# Antibody Fv substitutions against a Gordonia helicase associated domain-containing protein

Target sequence: MAESIGDGRFEAGLEHLHRYVAVYGTSNARRRDVIDGFAIGTWVQSRSADYRKGRLSAERIERLETEFPDWRWTIRTNQGCVNASRP

Starting Fv: VH: QVQLVQSGAEVRKPGASVTVSCKTSGYTFIIYRIVWVRQAPGQGLEWMGVITVNTGYAYFAQKFKGRVTLTRDTSTSTVFMELSSLRSDDTAIYYCARYEGGGNGEVAERGFAFWGQGTLVTVSS VL: DIVMTQSPLSLPVTPGEAASISCRSSQSLVRSDGKTLLDWYLQKPGQSPQLLIYLVSNRDTGVPHRFSGSGSGTEFTLKISRVEAEDVGVYYCMQRLDSFTFGQGTKVEIK

Structure prediction before any mutation:
Amino acid sequence: MAESIGDGRFEAGLEHLHRYVAVYGTSNARRRDVIDGFAIGTWVQSRSADYRKGRLSAERIERLETEFPDWRWTIRTNQGCVNASRP
Amino acid sequence: QVQLVQSGAEVRKPGASVTVSCKTSGYTFIIYRIVWVRQAPGQGLEWMGVITVNTGYAYFAQKFKGRVTLTRDTSTSTVFMELSSLRSDDTAIYYCARYEGGGNGEVAERGFAFWGQGTLVTVSS
Amino acid sequence: DIVMTQSPLSLPVTPGEAASISCRSSQSLVRSDGKTLLDWYLQKPGQSPQLLIYLVSNRDTGVPHRFSGSGSGTEFTLKISRVEAEDVGVYYCMQRLDSFTFGQGTKVEIK
């Protein structure tokens, strides 16, 4: 399964998400949020999209869930997206 | 109640390192972040860095990147700030503070509501 | 980096006088949810800094009502309606939208 984001962009996103958590106390960035000029909200939403489409490796899934204890995946419903944890 | 108690004053020579501790009590240690702020004699407040206590991730002001390390010990509810390659202009009072902002935008958005008493670090030859 | 600029840097006052301190940021401090991430801190002589006002205008617990904060976007003001002797010290604005930056401080003293 090919991943939709390269290693460099994935690592930059993780770094900025850690900065976001340091400033705001949550990894669940809002869609329009920016930190240090990085569109972290969009980046977070894209990782949930990758997850839903099966385009995120098990290694990257584990990194997000491990490095960010409050991380939640957004899933699609008839009413829109909702947050979900993996079992 | 919430307390942040810092270690005592330190004297160092240029080129050495110093570690200042910040022992917390009266709240659940891993929930909040701890910031470090310093104040040189006669000067203003200068933010140095922040640690996400839960994960141990630290983020630093650019000026201090490469010279400052923030760590924590969850068993003693203590945060440590180490500043290396000391210079005479590192003489300052160093403060820790509990950072209240970011609890999903709730009541905890008060910023730096609780401060340690400060630790004087003197760097002289 | 967001630069915070305070004026005046020194503010001698007579007790009972009103005082006004300005703080300007190099960019908007408004977050995506509409909150403006600007605080004010007071450092009294010989003491640690203390939080005075958070999110532009909210007084912290125990802060007298003679202190008020206002502003929007990039321009902010702290007012003391009737300065008392206990109000002497250095006042700092601080942004926390993107990392953390203090203004230079405004020293309020009795003349």

The target, possibly a single domain of this Gordonia protein, presented a helical stretch from E15 to Y24, the loop following it, and a patch around P69. Residues are numbered sequentially along each chain, not by an antibody scheme. All structures and binding effects described here were computed, not measured.

## Heavy-chain CDR-H2 and CDR-H3

Heavy-chain Y59R likely disfavored complex formation, by a large predicted margin. This CDR-H2 tyrosine had rested against target R19 and A22, and the variant could not be docked reliably. A positive charge beside target R19 may have been repulsive.

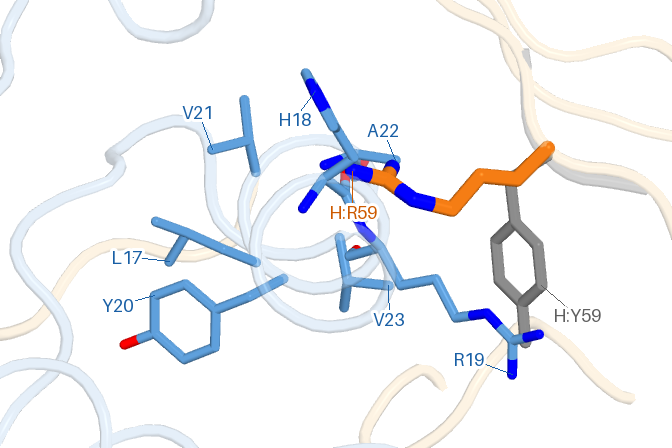
Heavy-chain Y59R overlaid on the earlier pose beside target L17 to V23, with the old side chain gray, the new one orange and target residues blue. Only one of the repeated predictions is pictured each time, with dashes for its possible hydrogen bonds; the description keeps to bonds found in a majority of the models.

Per the model, heavy-chain V50A probably lowered affinity sharply. The CDR-H2 valine had only grazed target A22, yet alanine left the binding orientation uncertain. So small a contact does not explain the loss; the valine may have supported neighboring side chains.

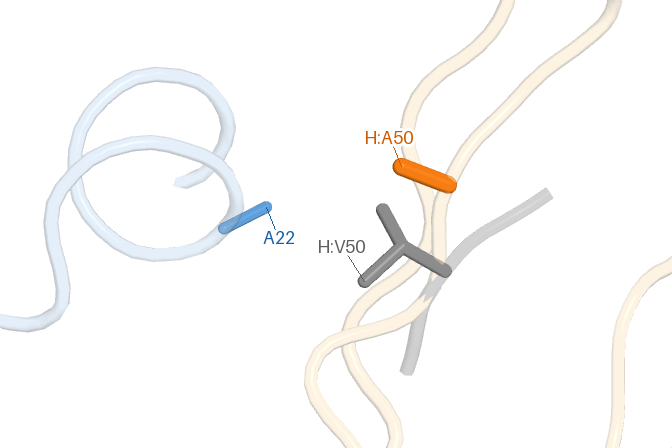
Heavy-chain V50A beside target A22.

With heavy-chain N104A, binding was expected to be about the same. Alanine gave up the CDR-H3 asparagine's hydrogen bond to target T26 and formed no lasting replacement, suggesting that this bond contributed little.

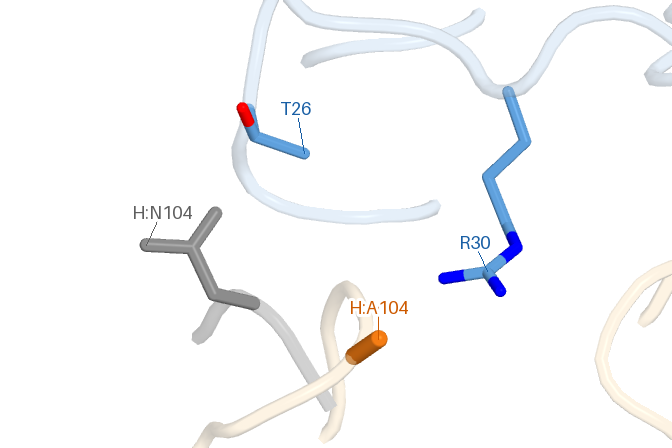
Heavy-chain N104A with target T26 and R30.

## Light-chain CDR-L1 and CDR-L3

Light-chain L37I likely left predicted complex formation unaffected. The CDR-L1 leucine had lain against target Y24, whereas isoleucine, which branches closer to the backbone, made no consistent contact. That packing appeared dispensable.

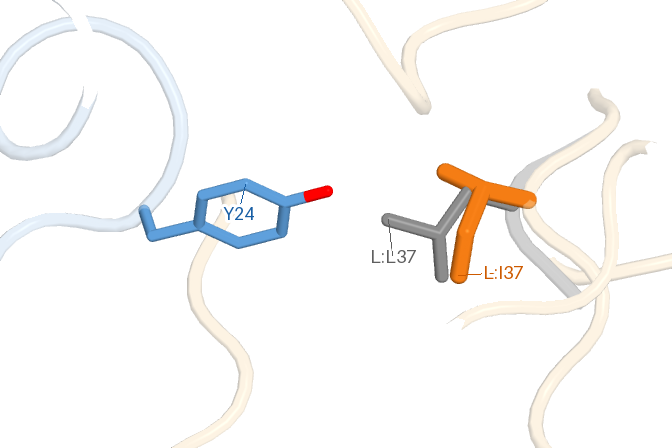
Light-chain L37I beside target Y24.

In the model, light-chain D98K probably reduced affinity greatly. The CDR-L3 aspartate had packed against target I35 and hydrogen-bonded to the backbone of target D36; lysine did neither. Heavy-chain Y59 gained contacts with target V23 and D36, while heavy-chain T55 left target P69. Reversing the charge may have removed an anchor and shifted the binder.

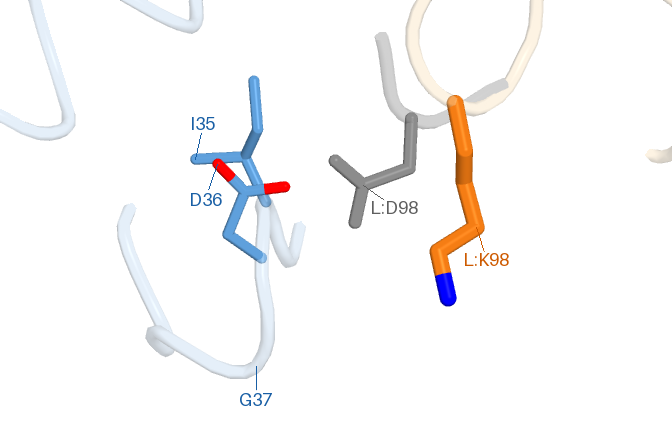
Light-chain D98K with target I35, D36 and G37.

Introducing light-chain R96Y was expected to make binding much weaker. Both side chains at this CDR-L3 position only brushed target V23 and Y24. Elsewhere, heavy-chain T55 lost target P69, light-chain S32 lost target R32, and light-chain D1 approached the like charge of target D36, pointing to an indirect effect.

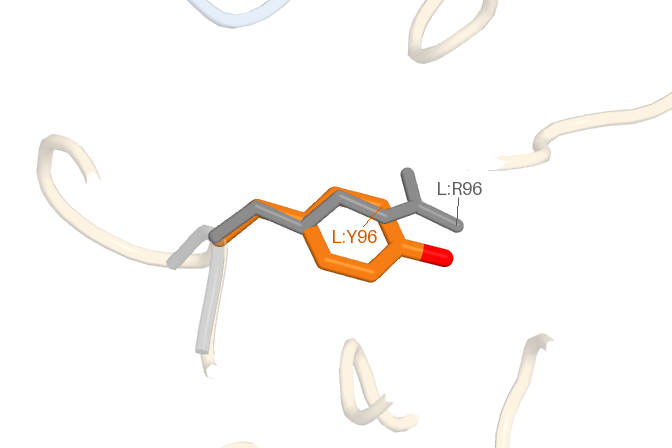
Close-up of light-chain R96Y, with no target residue near enough to draw.

Light-chain R96K likely disfavored complex formation in the model, though less severely than tyrosine. Lysine kept the charge and the marginal contacts, and heavy-chain Y57 and Y59 gained packing on target R19 and V23, respectively. These contacts do not explain the decline. Arginine's guanidinium group may have organized the binder's loops in a way neither replacement could.

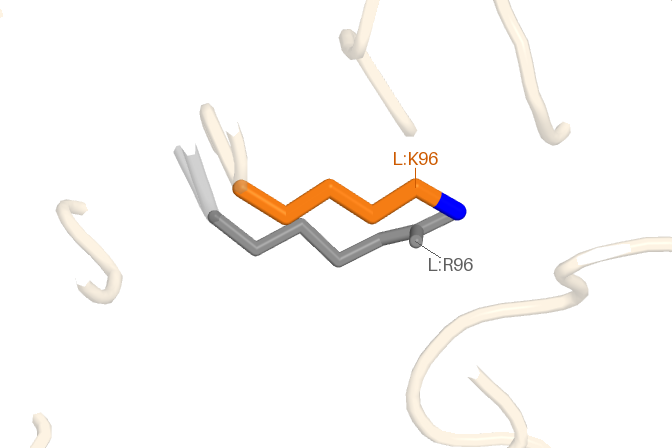
Close-up of light-chain R96K, with no target residue near enough to draw.

## Heavy-chain loops along the target helix

According to the model, heavy-chain Y57R probably cut affinity substantially. The CDR-H2 tyrosine had hydrogen-bonded to target E15 and packed against target H18. Arginine kept the packing but moved its hydrogen bond to H18, forming no salt bridge with E15. Packing on target P69 and R32 also disappeared, although light-chain R31 gained bonds to target Y20 and D33. A neutral aromatic ring seemed to suit this surface better.

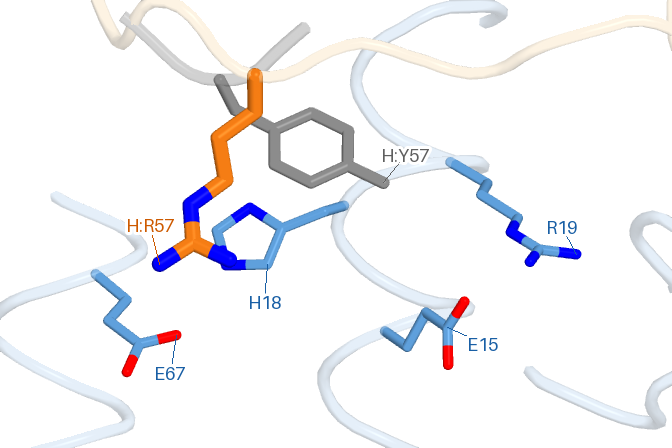
Heavy-chain Y57R with target E15, H18, R19 and E67.

Adding heavy-chain G101M was predicted to weaken binding. This CDR-H3 glycine had skimmed target V23 and Y24, and methionine found no stable contact. Light-chain R31 again bonded to target Y20 and D33, without rescuing the variant. The loop may have needed glycine's small size or flexibility.

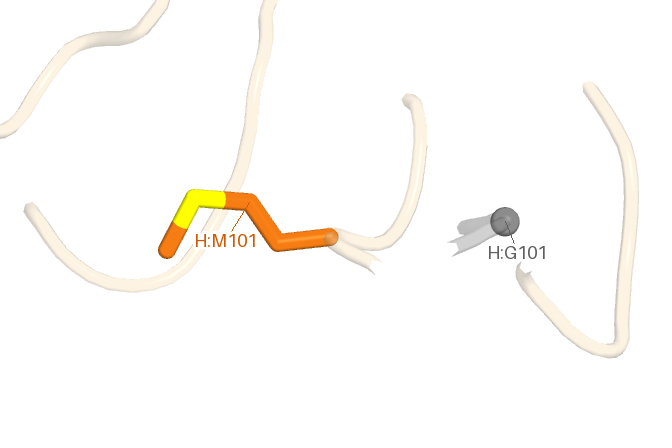
Heavy-chain G101M, with the old binder overlaid on the new pose and no target residue near enough to draw.

Heavy-chain Y59V likely made little difference to modelled complex formation. Valine retained the packing on target R19 and A22, while heavy-chain Y57 reached target E67 and light-chain R31 bonded to target Y20 and D33. A smaller, uncharged side chain apparently sufficed.

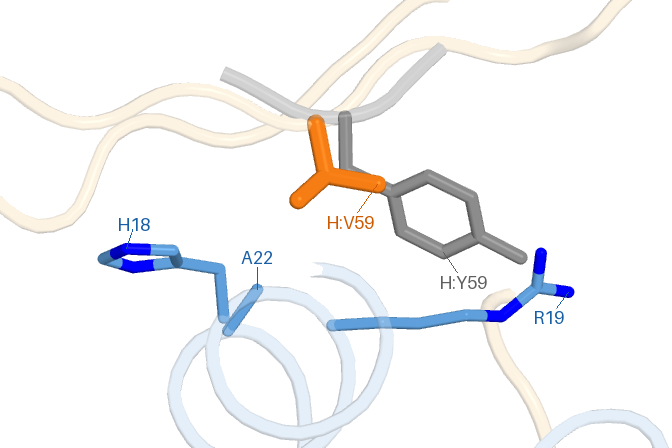
Heavy-chain Y59V with target H18, R19 and A22.

Per the model, heavy-chain Y59F probably boosted affinity, and this variant replaced the starting Fv as the best design so far. Phenylalanine stayed against target R19 but lost target A22. Light-chain D98 gained a salt bridge to R19, and heavy-chain K65 no longer sat near that like charge. Removing the hydroxyl while keeping the ring may have given R19 a better environment. Later variants carried this substitution.

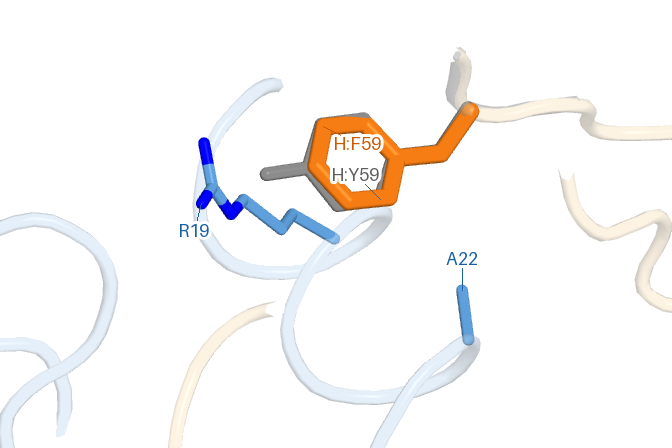
Heavy-chain Y59F with target R19 and A22.

Adding heavy-chain V107P was expected to leave binding essentially unchanged. Neither valine nor proline at this CDR-H3 position touched the target consistently, and the only gain was light-chain D98 packing against target D36. Valine was retained.

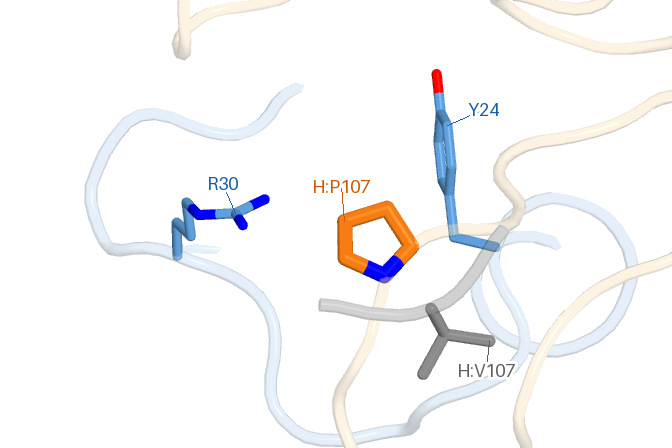
Heavy-chain V107P near target Y24 and R30, with the old binder overlaid on the new pose.

Heavy-chain G102I likely disfavored predicted complex formation. Glycine had lightly touched target V23, Y24 and G25, whereas isoleucine held no contact, although light-chain R31 gained a salt bridge to target D33. As at the preceding glycine, added bulk may have distorted CDR-H3.

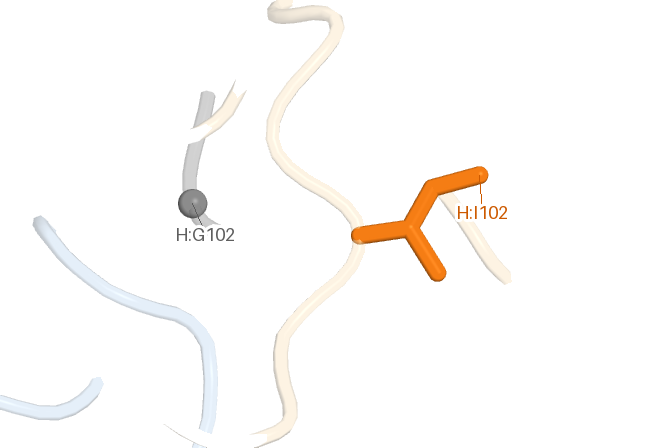
Heavy-chain G102I, with the old binder overlaid on the new pose and no target residue near enough to draw.

## Loops surrounding target Y24

In the model, light-chain R31H probably raised affinity, and it was carried forward with heavy-chain Y59F as the best design so far. Histidine kept the CDR-L1 arginine's packing on target Y24 and added a hydrogen bond to target Y20. Heavy-chain R33 gained a bond to the backbone of target V21, heavy-chain T55 moved from target P69 to H18, and heavy-chain Y57 reached target R19. The light-chain D98 salt bridge and light-chain S32 packing on target R32 were lost. The compact, mostly neutral ring may have seated the Fv better along the helix.

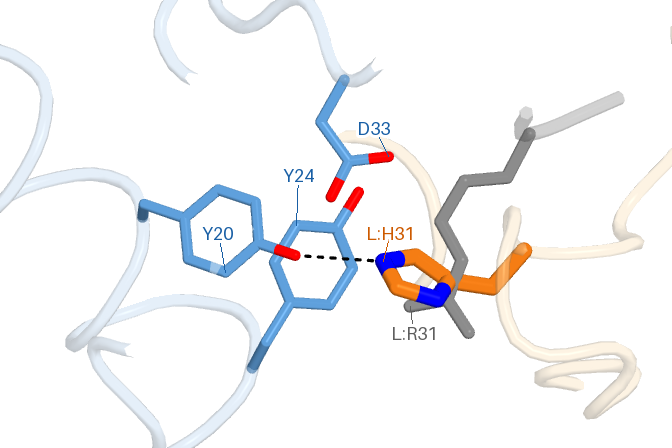
Light-chain R31H with target Y20, Y24 and D33.

Retested in this background, heavy-chain V107P was predicted to make binding weaker. Valine now packed against target Y24, as did proline. However, the new heavy-chain contacts with target V21, H18 and R19 vanished, while the P69 contact and the light-chain D98 salt bridge returned. Proline's rigid backbone may have been tolerable in the earlier arrangement but incompatible with the new one.

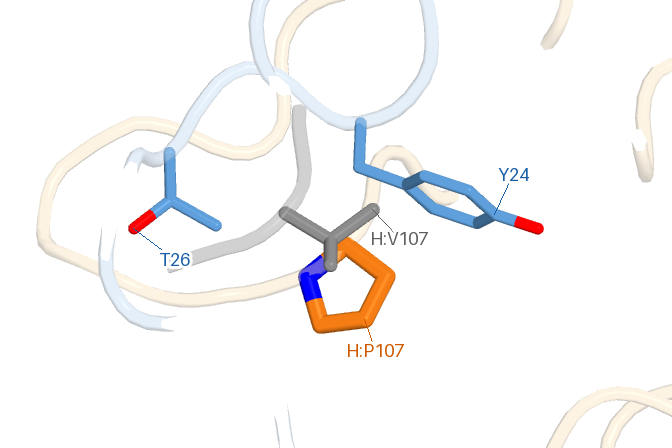
Heavy-chain V107P with target Y24 and T26.

Light-chain L97Y likely left complex formation about the same in the model and was not kept. Both CDR-L3 residues hydrogen-bonded to target Y24 through their backbone, which may explain the tolerance. Heavy-chain F59 regained packing on target A22 without evident benefit.

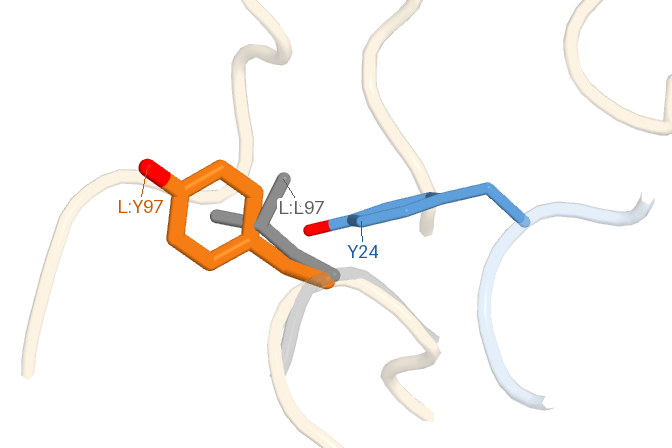
Light-chain L97Y beside target Y24.

## The assembled interface

The best design overall combined heavy-chain Y59F + light-chain R31H. It was predicted to bind far better than the starting Fv, with a confidently modelled interface.

Final Fv: VH: QVQLVQSGAEVRKPGASVTVSCKTSGYTFIIYRIVWVRQAPGQGLEWMGVITVNTGYAFFAQKFKGRVTLTRDTSTSTVFMELSSLRSDDTAIYYCARYEGGGNGEVAERGFAFWGQGTLVTVSS VL: DIVMTQSPLSLPVTPGEAASISCRSSQSLVHSDGKTLLDWYLQKPGQSPQLLIYLVSNRDTGVPHRFSGSGSGTEFTLKISRVEAEDVGVYYCMQRLDSFTFGQGTKVEIK

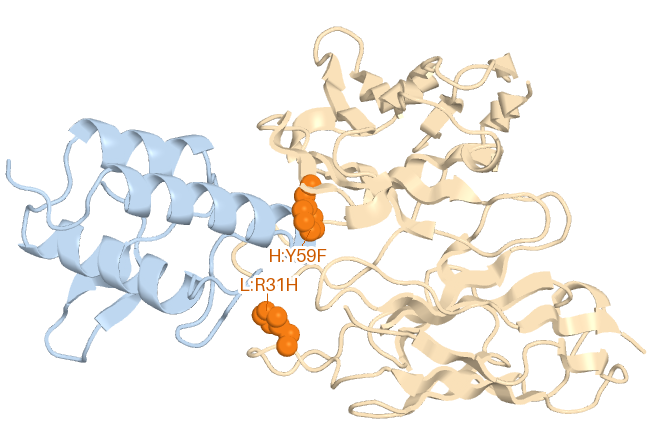
The whole final complex, with the target pale blue, the binder pale orange and the side chains that differ from the start as orange spheres.

## What the target wants from a binder

The predictions favored uncharged rings along the target helix: heavy-chain Y57 against target E15, H18, R19 and A22, heavy-chain F59 against target R19 and V23, and light-chain H31 bonding to target Y20 while packing on Y24. Heavy-chain R33 and Y99, neither of them varied, supplied hydrogen bonds to the target backbone from V21 to V23. The CDR-H3 backbone engaged target Y24, G25, N28 and D70.

The predictions also favored keeping heavy-chain V50, G101, G102 and V107 and light-chain R96, probably for their influence on loop shape. Heavy-chain N104 and light-chain L37 and L97 each tolerated the one replacement tested. The changes to avoid were arginine at heavy-chain 57 or 59, lysine in place of light-chain D98, bulk at the two CDR-H3 glycines, and proline at heavy-chain 107 once light-chain H31 was present.